# Nanobody variants against a Flavobacteriaceae dehydratase

The target is (3R)-hydroxymyristoyl-[acyl carrier protein] dehydratase from Flavobacteriaceae.

Target sequence: MILEGFYEVSNTAVAGDTAVTTLKINKDHKIYKGHFPGRPVTPGVVLMQLFKEEAERIFNKKLQLVRADNVKFTTVFDPTLDNELILDSNLTKAGEFIKLKGIAKTKSFIVLKINSLYKVC

Starting nanobody, numbered sequentially along its chain: EVQLVESGGGLVQAGGSLRLFCAASGFTFSNAQLAWLRQAPGKRREWVAYINSRGFAEYADSVRDRFTISRDNAKNTVSLQMNSLKPEDTAIYFCAAAVGRVRFDANDLGDYDHWGQGTQVTVSS

Folding the sequences together gives this model.
């Protein structure tokens, strides 16, 4: 895992080609050091990396990000308010390519929407 | 009993268009990944187009920009609009479905749970 100590997977539920994974985020992780004093902000590139690692976990393959399309950050995720982050991932594999349409959300609001294309390494 | 029934095949001149339909029953269609595959004489069955449960479509390179896959969850149908047809598109076209699987590869014929009987498409020069 590239994000050492950042999160733990607590549960994955599967419906058809959709995986809904609950993550427990470490609010004390060093990634939060240096972001806005007194209030941690999860960097957008970290949120995008979570989806890559989710796809790698589901397919048990090492992946390379080819591109990310339609990236929409809607709400800041602050793990001190609620440390659960839900990844809703709709996945399509055709040969060496995996397409992911992802929604990162809390119980209360959407944090990020993304369309990613990965290539199997 | 699961059924996939293709229709709309036939003879068409090169450059023409055809629309295939696949009527599905016996499984939860809205959760399914659906595909069209084809088998030309003397060749292996190959993936043509795929549409997942959320409507995201992918295409084999040989048909990209000429074919469009779509699904109608209210009618339990998947269709394939085929434009600018070429003689090399001549094949039996099969509807196929995978149900209840997130780890799925459209290019792996073993990943499909259900198959139709096929419909012939013949493109004359």
């Amino acid at each position: 895992m590239i994000l050492e100590g950042f999160y733990e997977v607590s549960n994955t539920a599967v419906a058809g080609d959709t995986a809904v994974t609950t993550l427990k985020i470490n609010k004390d992780h060093k990634i939060y050091k240096g972001h806005f004093p007194g209030r941690p902000v999860t960097p957008g590139v970290v949120l995008m990396q979570l989806f890559k690692e989710e796809a790698e976990r589901i397919f048990n393959k090492k992946l390379q990000l080819v591109r990310a399309d339609n990236v929409k950050f809607t709400t800041v995720f602050d793990p001190t308010l609620d440390n659960e982050l839900i990844l809703d991932s709709n996945l399509t594999k055709a040969g060496e390519f995996i397409k992911l349409k992802g929604i990162a959300k809390t119980k209360s609001f959407i944090v990020l929407k993304i369309n990613s294309l990965y290539k199997v390494c | 009993e699961v059924q996939l029934v293709e229709s709309g095949g036939g003879l068409v001149q090169a450059g023409g268009s055809l629309r295939l339909f696949c009527a599905a029953s016996g499984f939860t269609f809205s959760n399914a990944q659906l595909a069209w595959l084809r088998q030309a004489p003397g060749k292996r069955r190959e993936w043509v187009a795929y549409i997942n449960s959320r409507g995201f479509a992918e295409y084999a390179d040989s048909v990209r920009d000429r074919f469009t896959i779509s699904r109608d969850n209210a009618k339990n149908t998947v269709s394939l609009q085929m434009n600018s047809l070429k003689p090399e598109d001549t094949a039996i076209y099969f509807c196929a479905a995978a149900v209840g699987r997130v780890r799925f590869d459209a290019n792996d014929l073993g990943d499909y749970d259900h198959w139709g009987q096929g419909t012939q498409v013949t493109v004359s020069s």

All structures and binding outcomes here are computed, not measured.

## Step 1: Aspartate in place of Asn31, leucine in place of Tyr50

Problem: The binder's Asn31, in CDR1, grazes target Gly16 and Asp17, while its Tyr50, in CDR2, rests against target Thr92. With these replacements, is predicted binding tightened or loosened?

Solution: Greatly tightened, by the look of the prediction. Asp31 only brushes target Gly16, and Leu50 scarcely reaches Thr92, so the contacts do not explain the gain. Both replacements enter the baseline, the best design so far, on which each step builds.

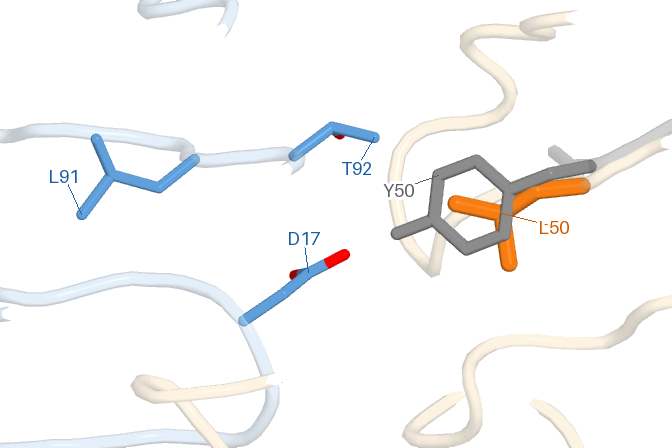
Leucine in place of Tyr50 near target Asp17, Leu91 and Thr92, with the old side chain gray, the new one orange and target residues blue. Throughout, dashed lines are the polar contacts of just the one model drawn; some don't hold up in repeat predictions, and the text doesn't count them.

## Step 2: Valine in place of Arg103, glutamine in place of Asp105

Problem: In CDR3, Arg103 touches target Phe59 and hydrogen-bonds to the Ile58 backbone. Asp105 forms a salt bridge with target Lys93 and a hydrogen bond to the Gly95 backbone. Would this variant be expected to bind less well than the baseline?

Solution: Yes, much weaker binding is predicted, and the baseline stands. No reliable bound arrangement emerges. Losing the charge pair or arginine's reach could be responsible.

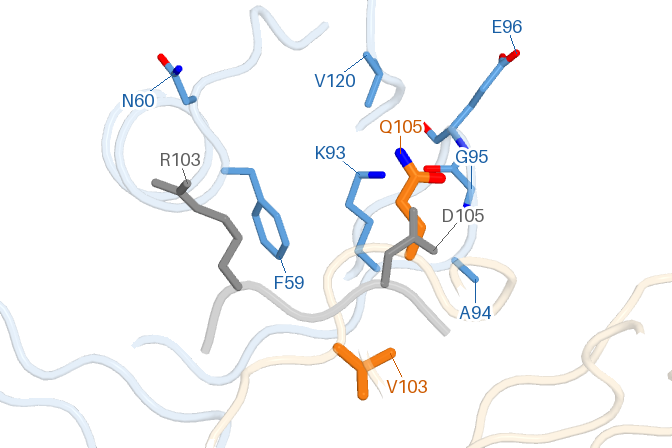
Valine in place of Arg103 and glutamine in place of Asp105, overlaid on the baseline pose near target Phe59, Lys93 and Gly95.

## Step 3: Glutamine in place of Arg54, alanine in place of Glu58, glycine in place of Asp105

Problem: These binder residues form salt bridges with target Asp88, Lys99 and Lys93, respectively. What consequence does replacing them have for modelled binding?

Solution: Predicted binding becomes far weaker, so nothing is kept. The nanobody cannot be placed with confidence, plausibly because neutral side chains no longer complement those target charges.

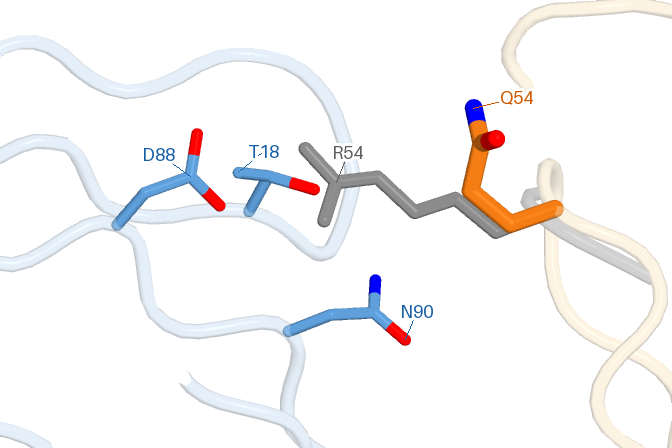
Glutamine in place of Arg54, overlaid on the baseline pose near target Thr18, Asp88 and Asn90.

## Step 4: Leucine in place of Ser53, tyrosine in place of Arg103

Problem: Ser53 in CDR2 hydrogen-bonds to the target's loop residue Asp17, and binder Arg103 meets the helix at target Ile58 and Phe59. Does this variant gain or lose computed affinity, and why?

Solution: It loses much of its predicted affinity and is dropped. Its position on the target is uncertain. Leucine lacks serine's hydroxyl and may crowd the loop, although the tyrosine could also be at fault.

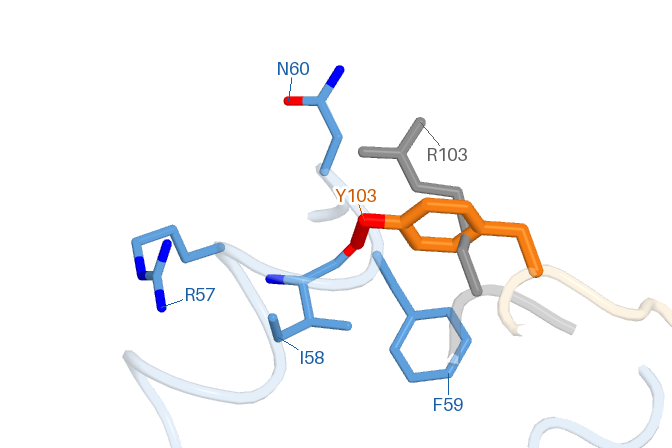
Tyrosine in place of Arg103, near target Ile58 and Phe59.

## Step 5: Alanine in place of Glu58, serine in place of Arg101, histidine in place of Asn107

Problem: Binder Glu58 pairs with target Lys99. In CDR3, Arg101 skims target Gly16 and Asp17, and Asn107 lies against target Gly95. With these replacements, is modelled binding tightened or loosened?

Solution: Sharply loosened, according to the prediction, and the baseline holds. There is no dependable pose to inspect. The missing glutamate charge is one possible cause, but none of the replacements is tested alone.

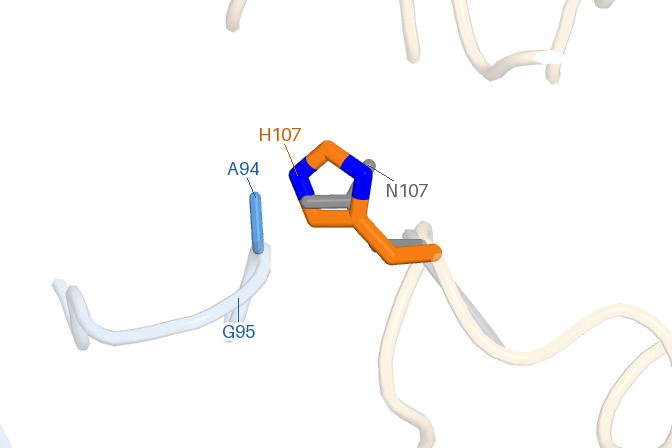
Histidine in place of Asn107, overlaid on the baseline pose near target Ala94 and Gly95.

## Step 6: Leucine in place of Asn52, tyrosine in place of Phe104

Problem: Asn52 in CDR2 hydrogen-bonds to target Asn90 and Thr92, while Phe104 in CDR3 lightly contacts target Phe59 and Lys93. Is weaker binding expected of this variant than of the baseline?

Solution: Yes, far weaker binding is predicted, and neither replacement stays. The modelled complex is unreliable. Leucine's side chain cannot form hydrogen bonds, so it may suit this polar stretch of strand poorly; the tyrosine's share is unknown.

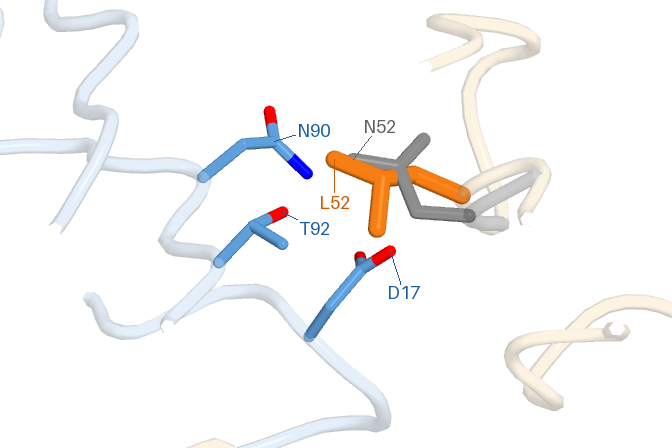
Leucine in place of Asn52, near target Asp17, Asn90 and Thr92.

## Step 7: Arginine in place of Gln33, tyrosine in place of Leu50, aspartate in place of Phe56

Problem: Gln33 in CDR1 touches target Asp17. In CDR2, Leu50 grazes target Thr92, and Phe56 leans on target Asn90 and Lys101. What consequence do these replacements have for computed binding?

Solution: Predicted binding becomes stronger, and all three join the baseline. Arg33 hydrogen-bonds to target Asn90 and Thr92 and to the backbones of Asp17 and Leu91. The restored Tyr50 sits against target Thr92, and Asp56 forms a salt bridge with target Lys101. Arginine's long polar reach, the fuller packing and the new charge pair may each contribute.

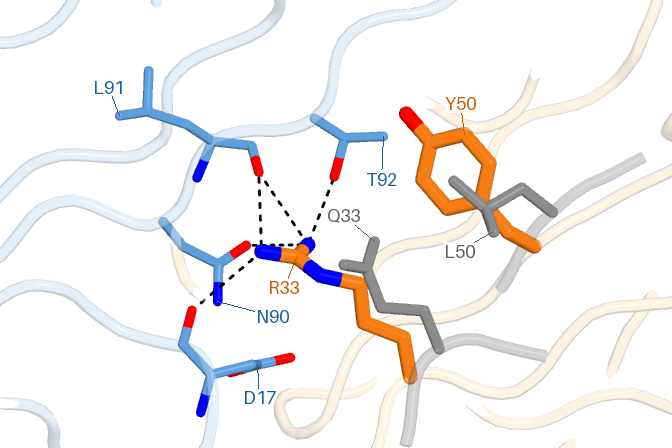
Arginine in place of Gln33 and tyrosine in place of Leu50, near target Asp17, Asn90, Leu91 and Thr92.

## Step 8: Tyrosine in place of Asp105

Problem: Binder Asp105 lies against target Lys93 and pairs with its charge. Does the tyrosine variant gain or lose predicted affinity compared with the new baseline, and why?

Solution: It loses heavily in computed affinity, so aspartate stays. Tyr105 contacts target Phe59 and Lys93, but the salt bridge is gone. This lone replacement suggests that aromatic packing is a poor substitute for a short acid beside the lysine.

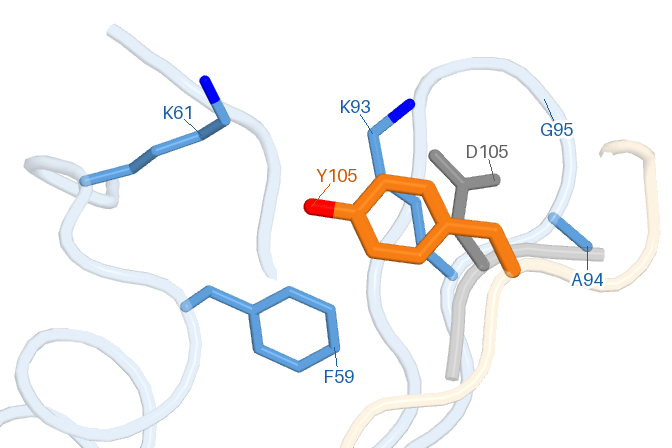
Tyrosine in place of Asp105, near target Phe59, Lys61 and Lys93.

## Step 9: Phenylalanine in place of Glu58, arginine in place of Val102

Problem: Binder Glu58 forms a salt bridge with target Lys99, and Val102 in CDR3 nestles against target Val14 and Ala19. With these replacements, is predicted binding tightened or loosened?

Solution: Greatly loosened, by the look of the model, and both are discarded. The pose shifts: Phe58 touches target Asn90, Thr92, Lys99 and Lys101, Arg102 finds no lasting partner, and binder Arg33 loses contacts with target Asp17. A long charged side chain probably suits the small nonpolar patch badly, and the ring cannot supply a salt bridge.

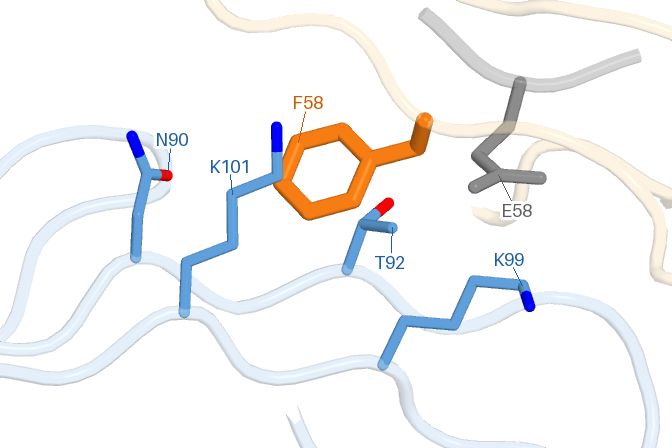
Phenylalanine in place of Glu58, near target Asn90, Thr92, Lys99 and Lys101.

## Step 10: Leucine in place of Asp31, asparagine in place of Asp56, serine in place of Asn107

Problem: On the binder, Asp31 touches target Gly16, Asp56 pairs with target Lys101, and Asn107 skims target Lys93 through Gly95. Would this variant be predicted to bind less well?

Solution: Yes, weaker binding is expected, and the baseline remains. Leu31 still touches target Gly16, and Ser107 hydrogen-bonds to the target's Gly95 backbone. However, Asn56 hardly reaches target Lys101, and binder Arg33 loses its bond to target Asn90. The lost salt bridge may outweigh the added hydrogen bond.

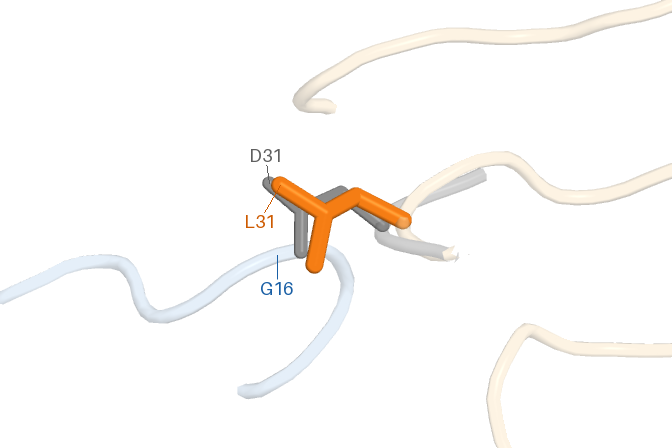
Leucine in place of Asp31, near target Gly16.

## Step 11: Leucine in place of Ser53, tyrosine in place of Arg103, glutamate in place of Asp105

Problem: The binder's Ser53 hydrogen-bonds to target Asp17, its Arg103 lies along target Ile58 and Phe59, and its Asp105 pairs with target Lys93. What consequence does replacing them have?

Solution: Computed binding becomes far weaker, and nothing carries forward. No trustworthy complex is obtained. The first two replacements already fare badly together in step 4, so this says little about glutamate, which keeps the charge but adds length.

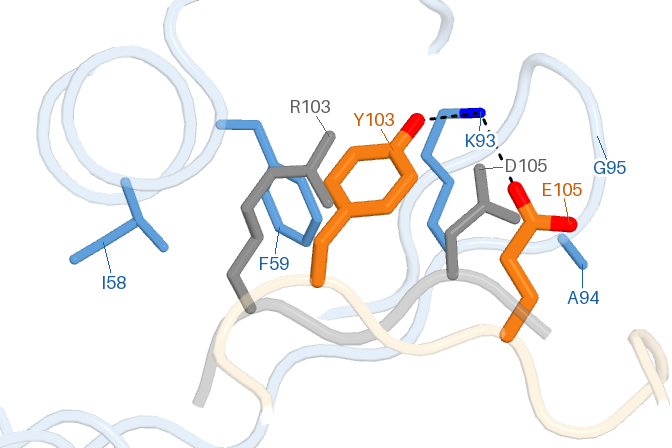
Tyrosine in place of Arg103 and glutamate in place of Asp105, near target Ile58, Phe59 and Lys93.

## Step 12: Asparagine in place of Arg54, alanine in place of Glu58, tryptophan in place of Phe104

Problem: Binder Arg54 engages target Thr18 and Asp88, and Glu58 pairs with target Lys99. Binder Phe104 touches target Thr92 and shares a backbone hydrogen bond with Lys93. Does this variant gain or lose modelled affinity, and why?

Solution: It loses a great deal of predicted affinity and is set aside. Trp104 preserves phenylalanine's contacts, but Asn54 only grazes target Asn90 and Lys101, and Ala58 makes no consistent contact. The missing salt bridges seem the likeliest cause.

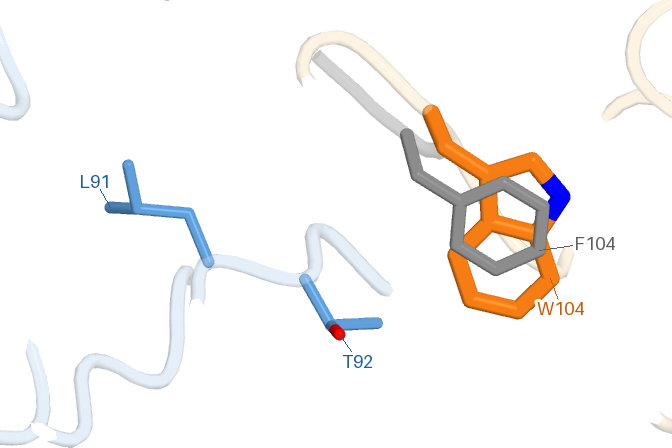
Tryptophan in place of Phe104, near target Leu91 and Thr92.

## Step 13: Leucine in place of Asn52, tyrosine in place of Arg54, isoleucine in place of Arg103

Problem: The binder's Asn52 hydrogen-bonds to target Asn90, its Arg54 holds target Thr18 and Asp88, and its Arg103 covers target Ile58 and Phe59. With these replacements, is computed binding tightened or loosened?

Solution: Much loosened, the prediction suggests, leaving the baseline unchanged. No convincing placement is found. Removing polar partners from CDR2 while shortening the side chain at the helix may weaken both areas at once.

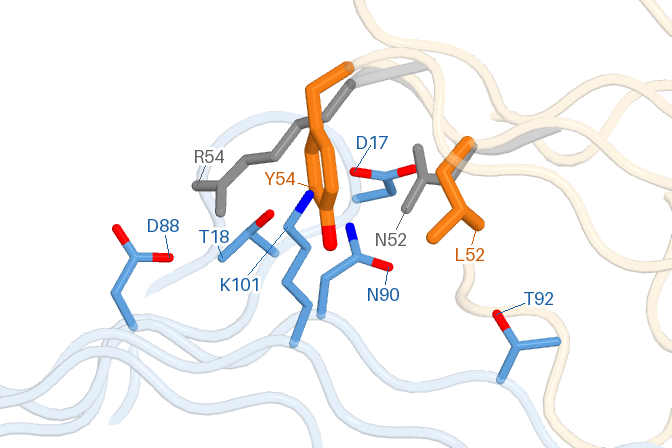
Leucine in place of Asn52 and tyrosine in place of Arg54, overlaid on the baseline pose near target Thr18, Asp88 and Asn90.

## Step 14: Phenylalanine in place of Ala32, leucine in place of Arg33, leucine in place of Gly100

Problem: In CDR1, Ala32 brushes target Asp17, and Arg33 hydrogen-bonds to target Asp17 and Asn90 through Thr92. Gly100 in CDR3 skims target Val14 and Gly16. Would weaker binding be expected from this variant?

Solution: Yes, far weaker binding is predicted, and the variant is dropped. Leu100 presses against target Gly16 and Asp17, but Phe32 and Leu33 have no stable target partners, and binder Ser53 loses its bonds to target Asp17. Nonpolar bulk apparently cannot replace this hydrogen-bond network.

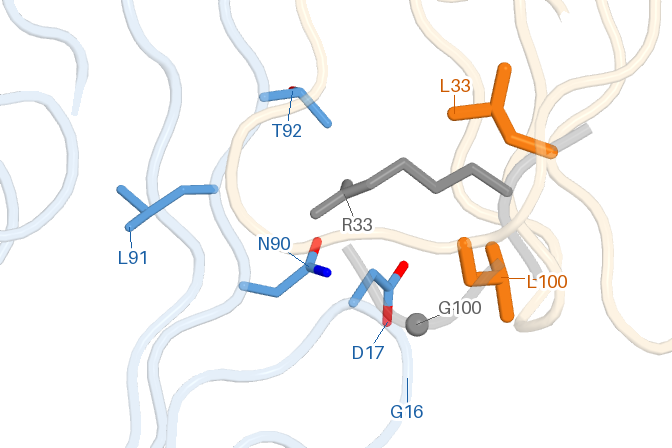
Leucine in place of both Arg33 and Gly100, near target Gly16, Asp17, Asn90 and Thr92.

## Step 15: Valine in place of Ala106

Problem: Ala106 in CDR3 shares a backbone hydrogen bond with target Lys93. What consequence does valine have for modelled binding?

Solution: Predicted binding becomes stronger, and valine enters the baseline. Val106 keeps the backbone bond and now rests against target Ala94, a contact that the binder's framework Trp47 gives up. The slightly larger nonpolar side chain probably fills the space beside the strand better.

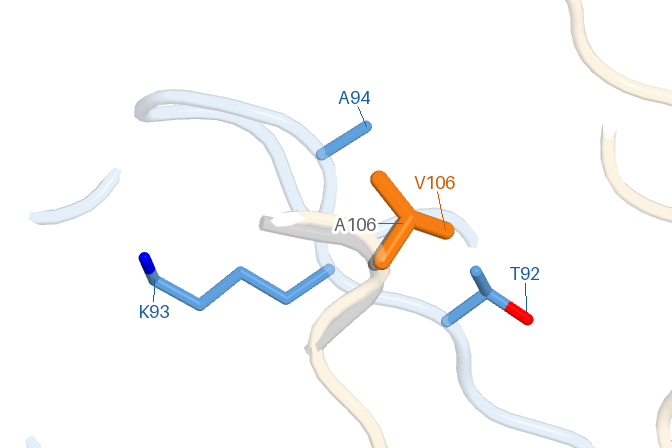
Valine in place of Ala106, near target Thr92, Lys93 and Ala94.

## Step 16: Histidine in place of Phe104

Problem: Binder Phe104 is hydrogen-bonded, backbone to backbone, with target Lys93. Does the histidine variant gain or lose predicted affinity, and why?

Solution: It loses much of its modelled affinity, so phenylalanine stays. His104 merely brushes target Lys93, without the backbone bond. Since histidine has the same backbone atoms, phenylalanine's larger, nonpolar ring may help hold CDR3 in position against the strand.

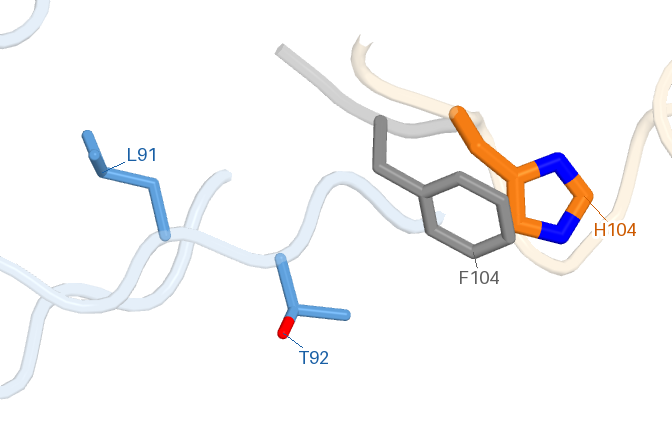
Histidine in place of Phe104, near target Leu91 and Thr92.

## What the predictions favor

The best design overall comes from step 15, with far stronger predicted binding than the start. It carries aspartate in place of Asn31, arginine in place of Gln33, aspartate in place of Phe56 and valine in place of Ala106.

Final sequence: EVQLVESGGGLVQAGGSLRLFCAASGFTFSDARLAWLRQAPGKRREWVAYINSRGDAEYADSVRDRFTISRDNAKNTVSLQMNSLKPEDTAIYFCAAAVGRVRFDVNDLGDYDHWGQGTQVTVSS

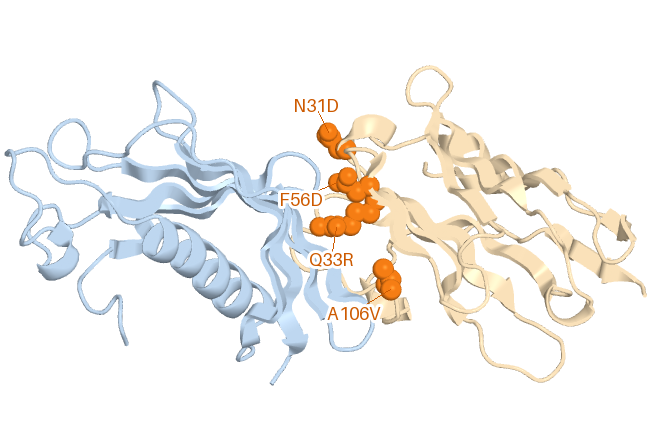
The final complex, with the target pale blue, the binder pale orange and side chains that differ from the start as orange spheres.

The predictions favor acids facing the target's strand lysines: binder Asp105, Glu58 and Asp56 opposite target Lys93, Lys99 and Lys101. They also favor hydrogen-bonding side chains, as in binder Arg33, Tyr50, Asn52 and Ser53, around target Asp17, Asn90 and Thr92. Compact nonpolar residues suit binder position 102, by target Val14 and Ala19, and position 106, by target Ala94. Binder Arg103 offers a long side chain to the helix, while Phe104 and Val106 pair with the target's Lys93 backbone.

The evidence is clearest at binder positions 104, 105 and 106, where replacements are tested singly; elsewhere it rests on combinations. The predictions argue against neutralizing the salt-bridging residues, Arg54 included, against trading the polar network for hydrophobic bulk, and against histidine at position 104.